The target is a bacterial DUF2288 family protein.

Target sequence: MLSGDHAKDWRWRRKPKVFDQEFLHDNENRSSDLASEIDVILWPELARHFAFGRLYVVNRPWTLIEAAHVIKGDDASRLRAAMESGEFRMPTADEAVVWHARRQSFDVLVLDPFVIVSPRD

Starting binder sequence: DKKEKESLKELKEIYDETIEKYGKNKKNKKIIKKAEKLEKKLEKKGDYEALFYFFYSFMQELKRLNQ

Predicted complex (target, then binder):
């Protein structure tokens, strides 16, 4: 819901406490439904999110569901490690060009303000 | 060819928004002016593959320099 403000800065800060235990229990139930929230999208529809820095690619061995749990759980240590390993990273321009040309399909999950994707084979 | 031009037009709109966003900062003025000249050259040549690459590459570069 928040804008595309400097996402890099807020990702490494402690989140408000509104995501307490009550919210976590609901998220666990909704987490069992996260797979049903995954959709399919083609790269050209992702280009705006790429341009404004809110698009992230989830690479093996991470899955979209695992990434969603880490993000929702505010596990900054795991998220940072995944970014350093490349399991969770922004796309490159070279990737964007290739994916645009082939209209690459992705599994997509919206985690406002983020859009996270995993390339489909 | 018509679909490729339509796809370029859609990407161009996003590119123009990105240029407007970062063009508010004077430090980007020179590099954006250079980018405009390169874009015009590529458009005149009709090199659509180079235009796709240019648009994505420059948007990424602007984001990197300003984030």
């Amino acid at each position: 819901m928040l804008s595309g403000d400097h996402a890099k800065d807020w990702r490494w800060r402690r989140k408000p406490k509104v995501f307490d235990q009550e919210f976590l229990h609901d998220n666990e139930n909704r987490s069992s439904d996260l797979a049903s929230e995954i959709d399919v999208i083609l790269w050209p529809e992702l280009a705006r999110h790429f341009a404004f820095g809110r698009l992230y690619v989830v690479n093996r061995p991470w899955t979209l569901i695992e990434a969603a749990h880490v993000i929702k759980g505010d596990d900054a240590s795991r998220l940072r490690a995944a970014m350093e390993s490349g399991e969770f990273r922004m796309p490159t321009a070279d990737e964007a060009v290739v994916w645009h040309a082939r209209r690459q399909s992705f599994d997509v999950l919206v985690l406002d303000p983020f859009v996270i994707v995993s390339p489909r084979d | 060819d018509k679909k490729e031009k339509e796809s370029l037009k859609e990407l161009k709109e996003i590119y123009d928004e990105t240029i407007e966003k970062y063009g508010k900062n004077k430090k980007n003025k020179k590099i954006i002016k250079k980018a405009e000249k390169l874009e015009k050259k590529l458009e005149k040549k009709g090199d659509y593959e180079a235009l796709f690459y240019f648009f994505y590459s420059f948007m990424q570069e602007l984001k990197r320099l300003n984030q």

Every structure and binding outcome here is a computed prediction rather than a measurement.

Problem: What does Thr18→Val, in the binder's first helix, do to the starting design?

Solution: It is predicted to strengthen binding. Threonine only grazes the target's Ala51 and Phe52, whereas valine rests against the Phe52 ring. Trading a hydroxyl for a methyl probably suits this nonpolar patch. The variant becomes the incumbent, the best design so far and the basis for further changes.

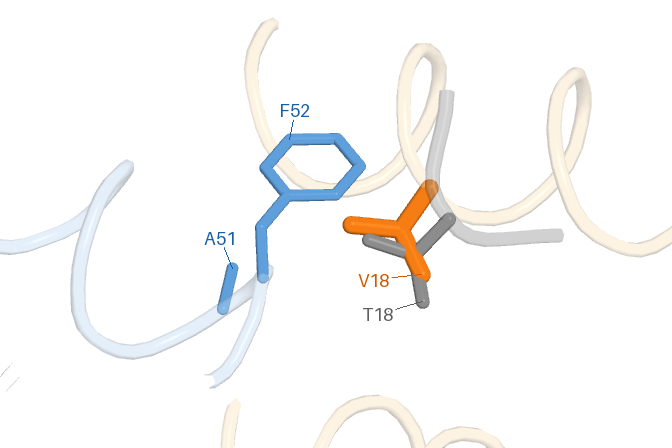
Thr18→Val beside target Ala51 and Phe52, with the old side chain gray, the new one orange and target residues blue. Each close-up shows one of several predicted models, with close polar atoms joined by dashes; some don't hold up in repeat predictions, and the text doesn't count them.

Problem: How does Tyr56→Gln, in the binder's third helix, fare?

Solution: This variant is expected to be a far weaker binder, so the incumbent stays. Tyrosine nestles among target Trp43, Ala47, Phe50, Ala96, Val97 and His100, hydrogen-bonding to Trp43 and His100. With glutamine, the binder cannot be placed reliably on the target, which suggests that the ring anchors it.

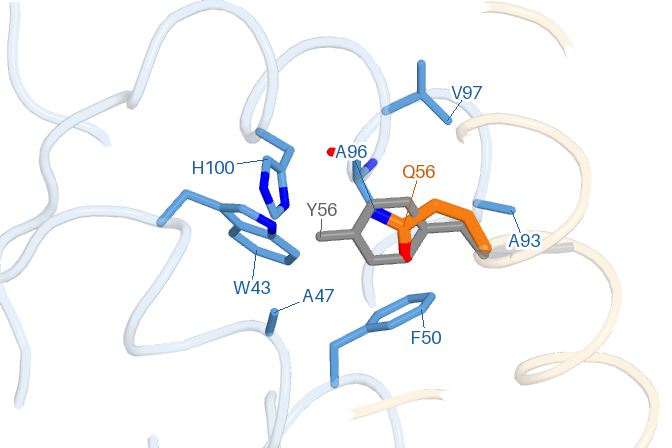
Tyr56→Gln, overlaid on the earlier pose, among target Trp43, Phe50, Val97 and His100.

Problem: What follows from Lys63→Asn, late in the binder's third helix?

Solution: Predicted binding strengthens greatly, and the change is kept. Lysine hydrogen-bonds to the target's Phe50 backbone and touches its Gly53; asparagine instead bonds to the target's Ala51 backbone and touches its Phe52. The binder repositions, bringing its Val18 against target Ala51 and its Tyr53 against target Ala93, while its Gln60 leaves Ala93 and bonds to the target's Pro91 backbone. The shorter polar side chain may let the helix seat better.

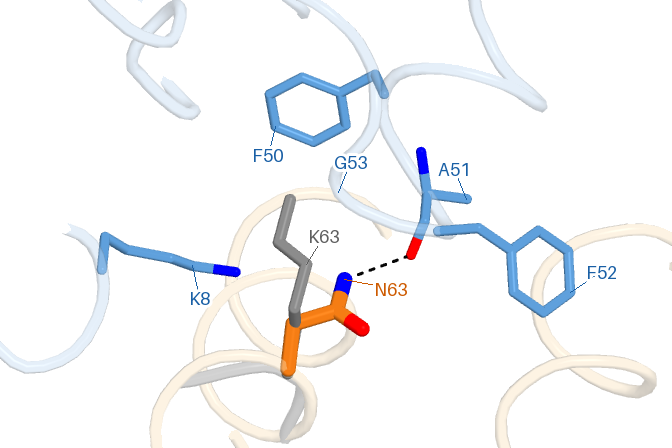
Lys63→Asn near target Phe50, Ala51, Phe52 and Gly53, with the old binder overlaid on the new pose.

Problem: What is the effect of Tyr56→Leu in the binder?

Solution: It is predicted to weaken binding sharply and is dropped. Leucine still touches target Phe50, Ala96 and Val97, but loses Trp43, Ala47, Ala93 and His100. In the shifted pose, binder Asn63 loses its backbone bond, and new contacts from the first helix do not compensate. Being hydrophobic is apparently not enough here.

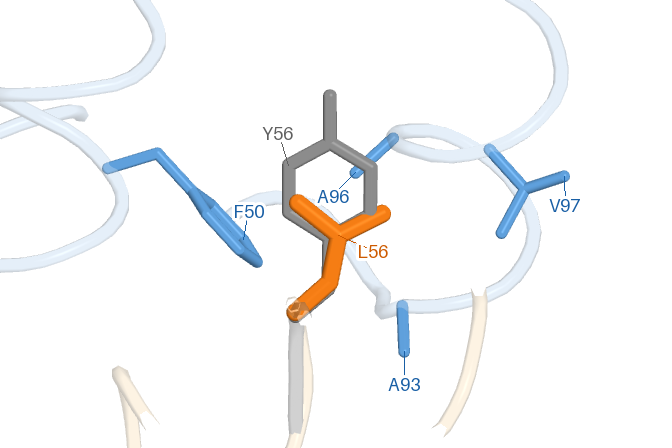
Tyr56→Leu near target Phe50, Ala93, Ala96 and Val97, with the old binder overlaid on the new pose.

Problem: How does the binder respond to Tyr56→Trp?

Solution: Predicted binding is about the same, so tyrosine stays. Tryptophan touches the same target residues without tyrosine's hydrogen bonds. As the pose adjusts, binder Glu10 gains a salt bridge to target Arg103, and binder Phe52 leaves target His100. Filling the pocket with a large ring seems to matter more than the hydroxyl.

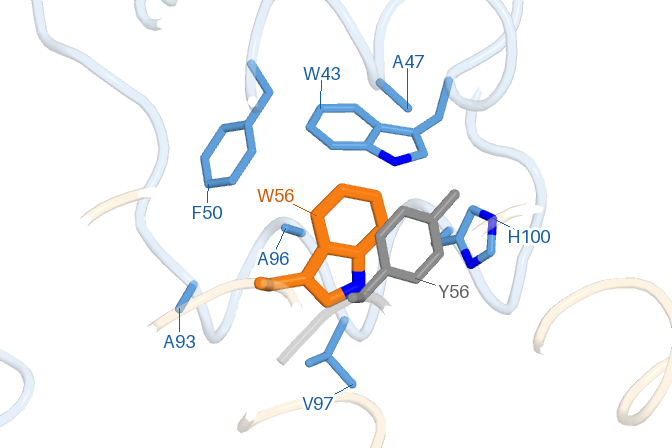
Tyr56→Trp among target Trp43, Phe50, Val97 and His100.

Problem: What happens when the binder carries Tyr56→Asn?

Solution: A much weaker binder is expected, and the incumbent stands. The pose moves, and of tyrosine's target partners, asparagine retains only Phe50 and Ala96, with no hydrogen bonds. A small polar group probably leaves this largely nonpolar pocket underfilled.

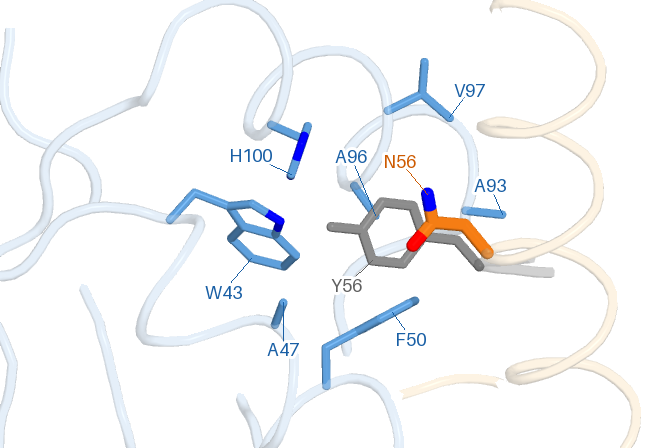
Tyr56→Asn among target Trp43, Phe50, Ala96 and His100.

Problem: What does Ile14→Val do in the binder's first helix?

Solution: It leaves predicted binding essentially unchanged and is not adopted. Valine, a carbon smaller, lies against target Ala47 and Arg48 as isoleucine does, which may be all this position needs. A shift brings binder Glu17 onto target Phe52, although binder Asn63 loses its backbone bond.

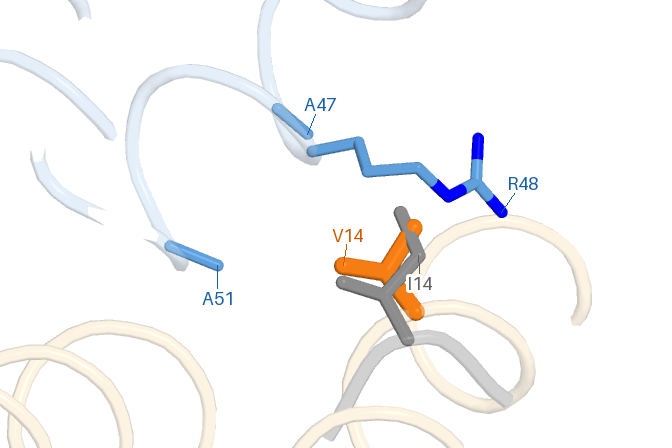
Ile14→Val beside target Ala47, Arg48 and Ala51.

Problem: How does Arg64→Ile, late in the binder's third helix, compare with the incumbent?

Solution: The two are expected to bind about equally, so arginine remains. It has no stable target partner, and isoleucine merely brushes target His6, probably burying too little surface to matter.

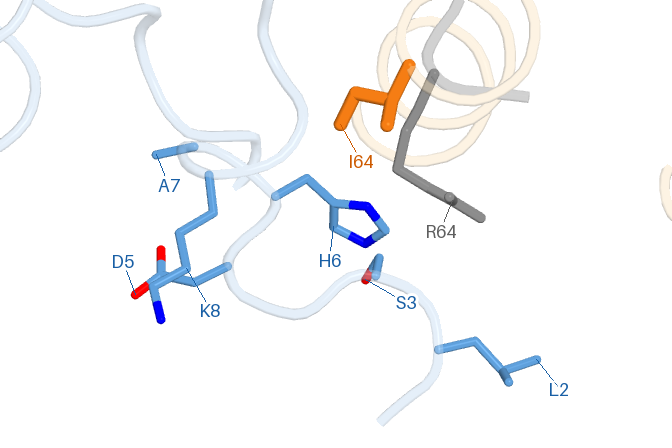
Arg64→Ile near target Asp5, His6, Ala7 and Lys8.

Problem: What comes of Gln67→Asp, at the binder's tail?

Solution: Predicted binding holds level, and the change is set aside. Neither side chain holds a lasting contact with the target, so the added negative charge presumably faces solvent.

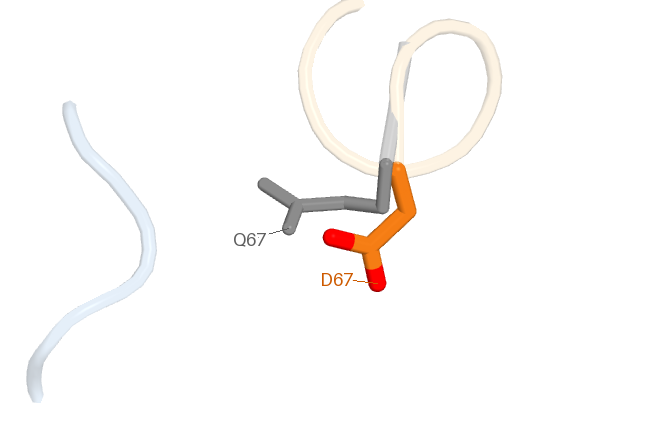
Gln67→Asp, with the old binder overlaid on the new pose and no target residue close enough to draw.

Problem: How does Glu17→Gly, in the binder's first helix, fare?

Solution: It is predicted to weaken binding greatly, so glutamate stays. Glycine gives up the salt bridge to target Arg48, the pose shifts, and binder Asn63 loses its bond to target Ala51. The missing charge pair is a likely cause, though glycine may also loosen the helix.

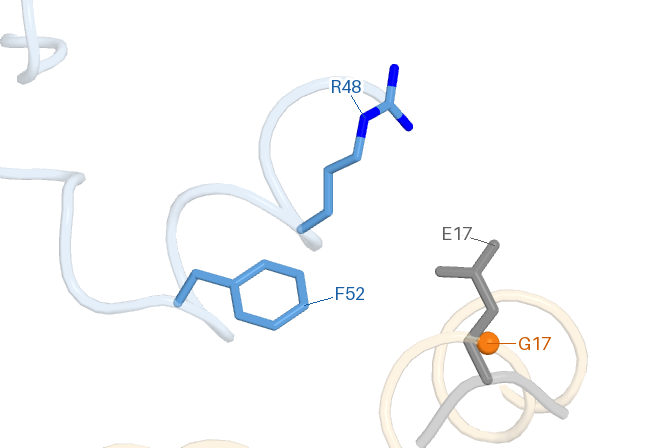
Glu17→Gly beside target Arg48 and Phe52.

Problem: What is the effect of Phe52→Trp in the binder's third helix?

Solution: The variant is expected to be a weaker binder and is discarded. Phenylalanine leans on target His100; tryptophan keeps that contact and adds target Val97 as the pose moves. The contacts do not explain the loss, although the bulkier ring may disturb the fit.

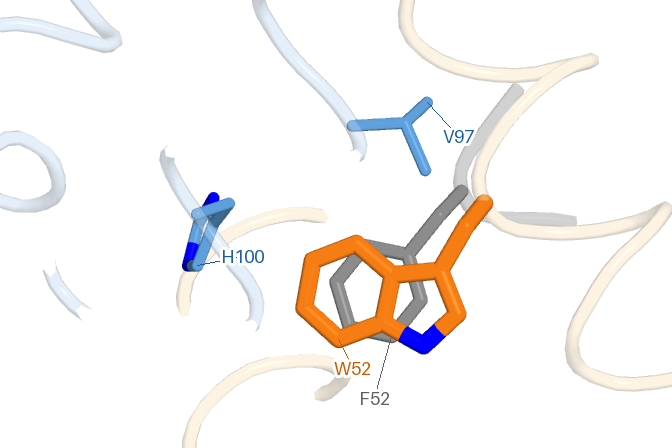
Binder Phe52→Trp beside target Val97 and His100.

Problem: What does Tyr56→Ile do to the binder?

Solution: Predicted binding is far weaker, and the incumbent is retained. Isoleucine touches target Phe50, Ala93, Ala96 and Val97, but misses Ala47 and tyrosine's hydrogen-bond partners, Trp43 and His100. The repositioned binder gains contacts, including a hydrogen bond from its Tyr53 to target Asp94, yet these apparently cannot replace a large, flat ring.

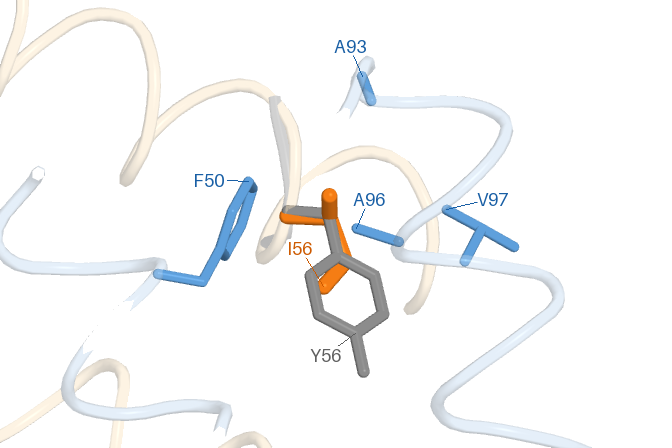
Tyr56→Ile near target Phe50, Ala93, Ala96 and Val97, with the old binder overlaid on the new pose.

Problem: What follows from Val18→Asn in the binder's first helix?

Solution: This change is predicted to weaken binding, so valine stays. Valine lies against target Ala51 and Phe52; asparagine keeps the ring contact and hydrogen-bonds to the Ala51 backbone. That bond may not repay the cost of stripping water from an amide, consistent with valine also outdoing polar threonine.

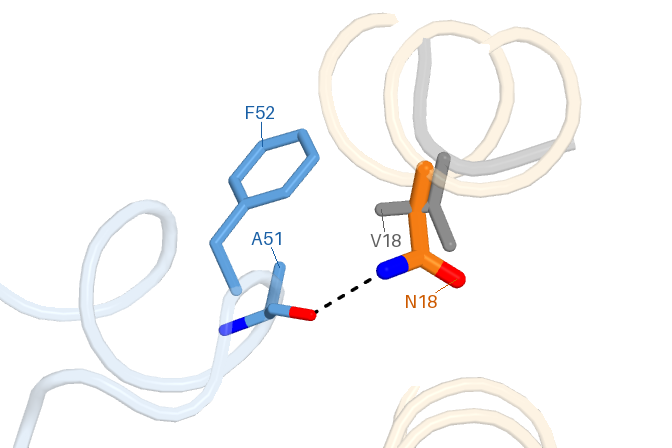
Val18→Asn beside target Ala51 and Phe52.

Problem: How does Tyr53→Ile, in the binder's third helix, compare with the incumbent?

Solution: Little difference in binding is predicted, and tyrosine is retained. Isoleucine keeps the contact with target Val97 and loses that with target Ala93, suggesting that a ring is optional here.

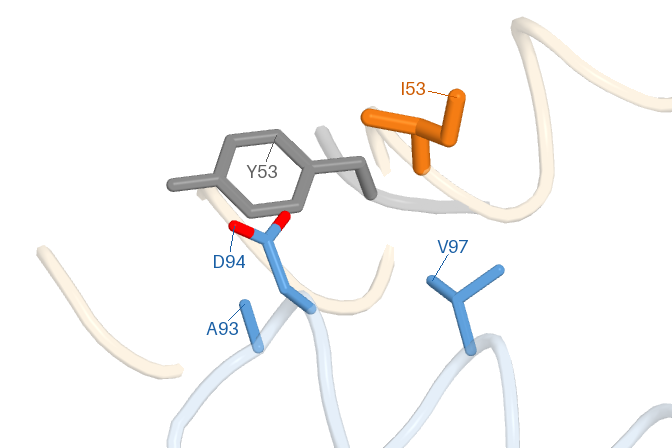
Tyr53→Ile near target Ala93, Asp94 and Val97.

Problem: What happens with Gln60→Lys in the binder's third helix?

Solution: Expected binding is much the same, so the incumbent remains. Like glutamine, lysine touches target Phe50 and hydrogen-bonds to the target's Pro91 backbone, though binder Tyr53 and Tyr56 lose touch with target Ala93. Either long hydrogen-bond donor seems to serve.

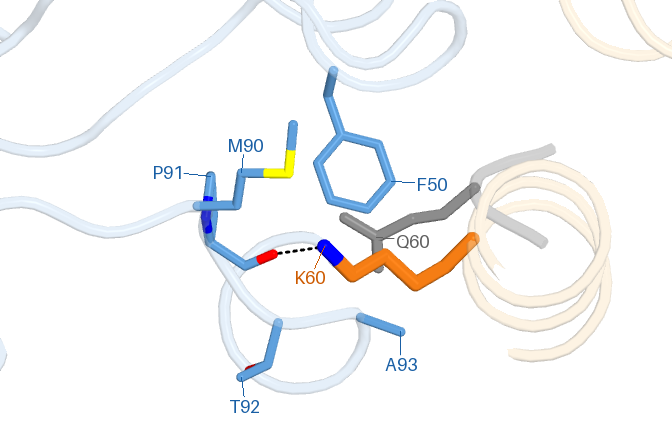
Gln60→Lys near target Phe50, Pro91, Thr92 and Ala93.

Problem: What does Met59→Phe do in the binder's third helix?

Solution: The variant is expected to be a stronger binder and becomes the incumbent. Methionine touches only target Ala51, while phenylalanine also reaches target Phe50, plausibly covering more nonpolar surface. The accompanying shift may contribute: binder Leu11 meets target His100, binder Glu17 meets target Phe52, and binder Gln60 trades target Phe50 and Pro91 for Ala93.

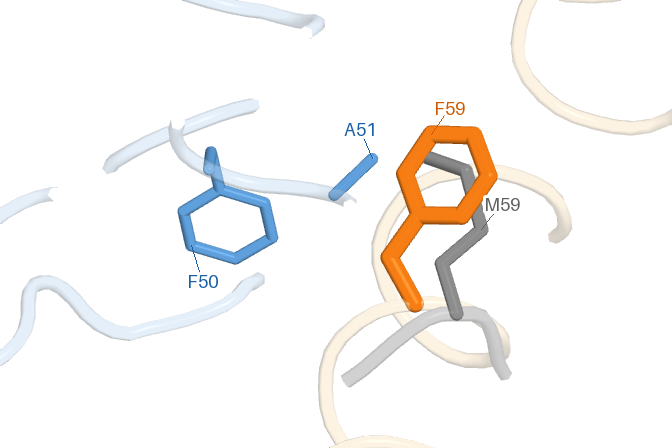
Met59→Phe beside target Phe50 and Ala51.

The best design overall carries Thr18→Val, Lys63→Asn and Met59→Phe, and is predicted to bind far more strongly than the start, with a confidently modelled interface.

Final binder sequence: DKKEKESLKELKEIYDEVIEKYGKNKKNKKIIKKAEKLEKKLEKKGDYEALFYFFYSFFQELNRLNQ

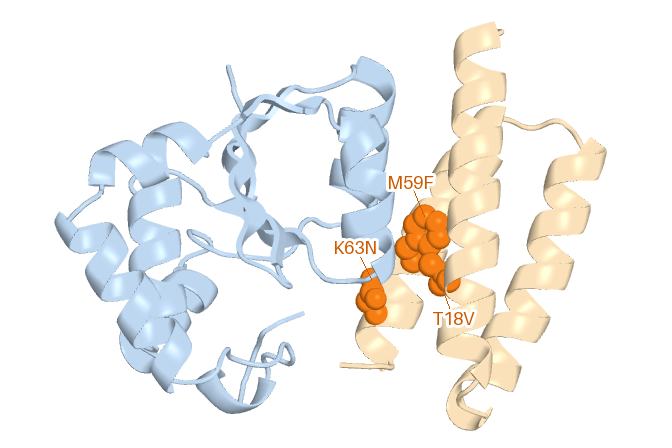
The final complex, with the target pale blue, the binder pale orange and side chains that differ from the start as orange spheres.

The predictions favor a large aromatic residue, tyrosine or tryptophan, at binder position 56, filling the pocket lined by target Trp43, Phe50, Val97 and His100. Around the target's Phe50, Ala51 and Phe52, they favor a binder with nonpolar Val18, aromatic Phe59 and a short polar Asn63 that bonds to the target backbone. They also favor keeping binder Glu17 opposite target Arg48.

Binder positions 14 and 53 each tolerate a smaller hydrophobic side chain, position 60 accepts glutamine or lysine, and the changes tried at 64 and 67 make little predicted difference. The choices to avoid in the binder, on these predictions, are aliphatic or amide side chains at 56, glycine at 17, polar residues at 18 and tryptophan in place of phenylalanine at 52.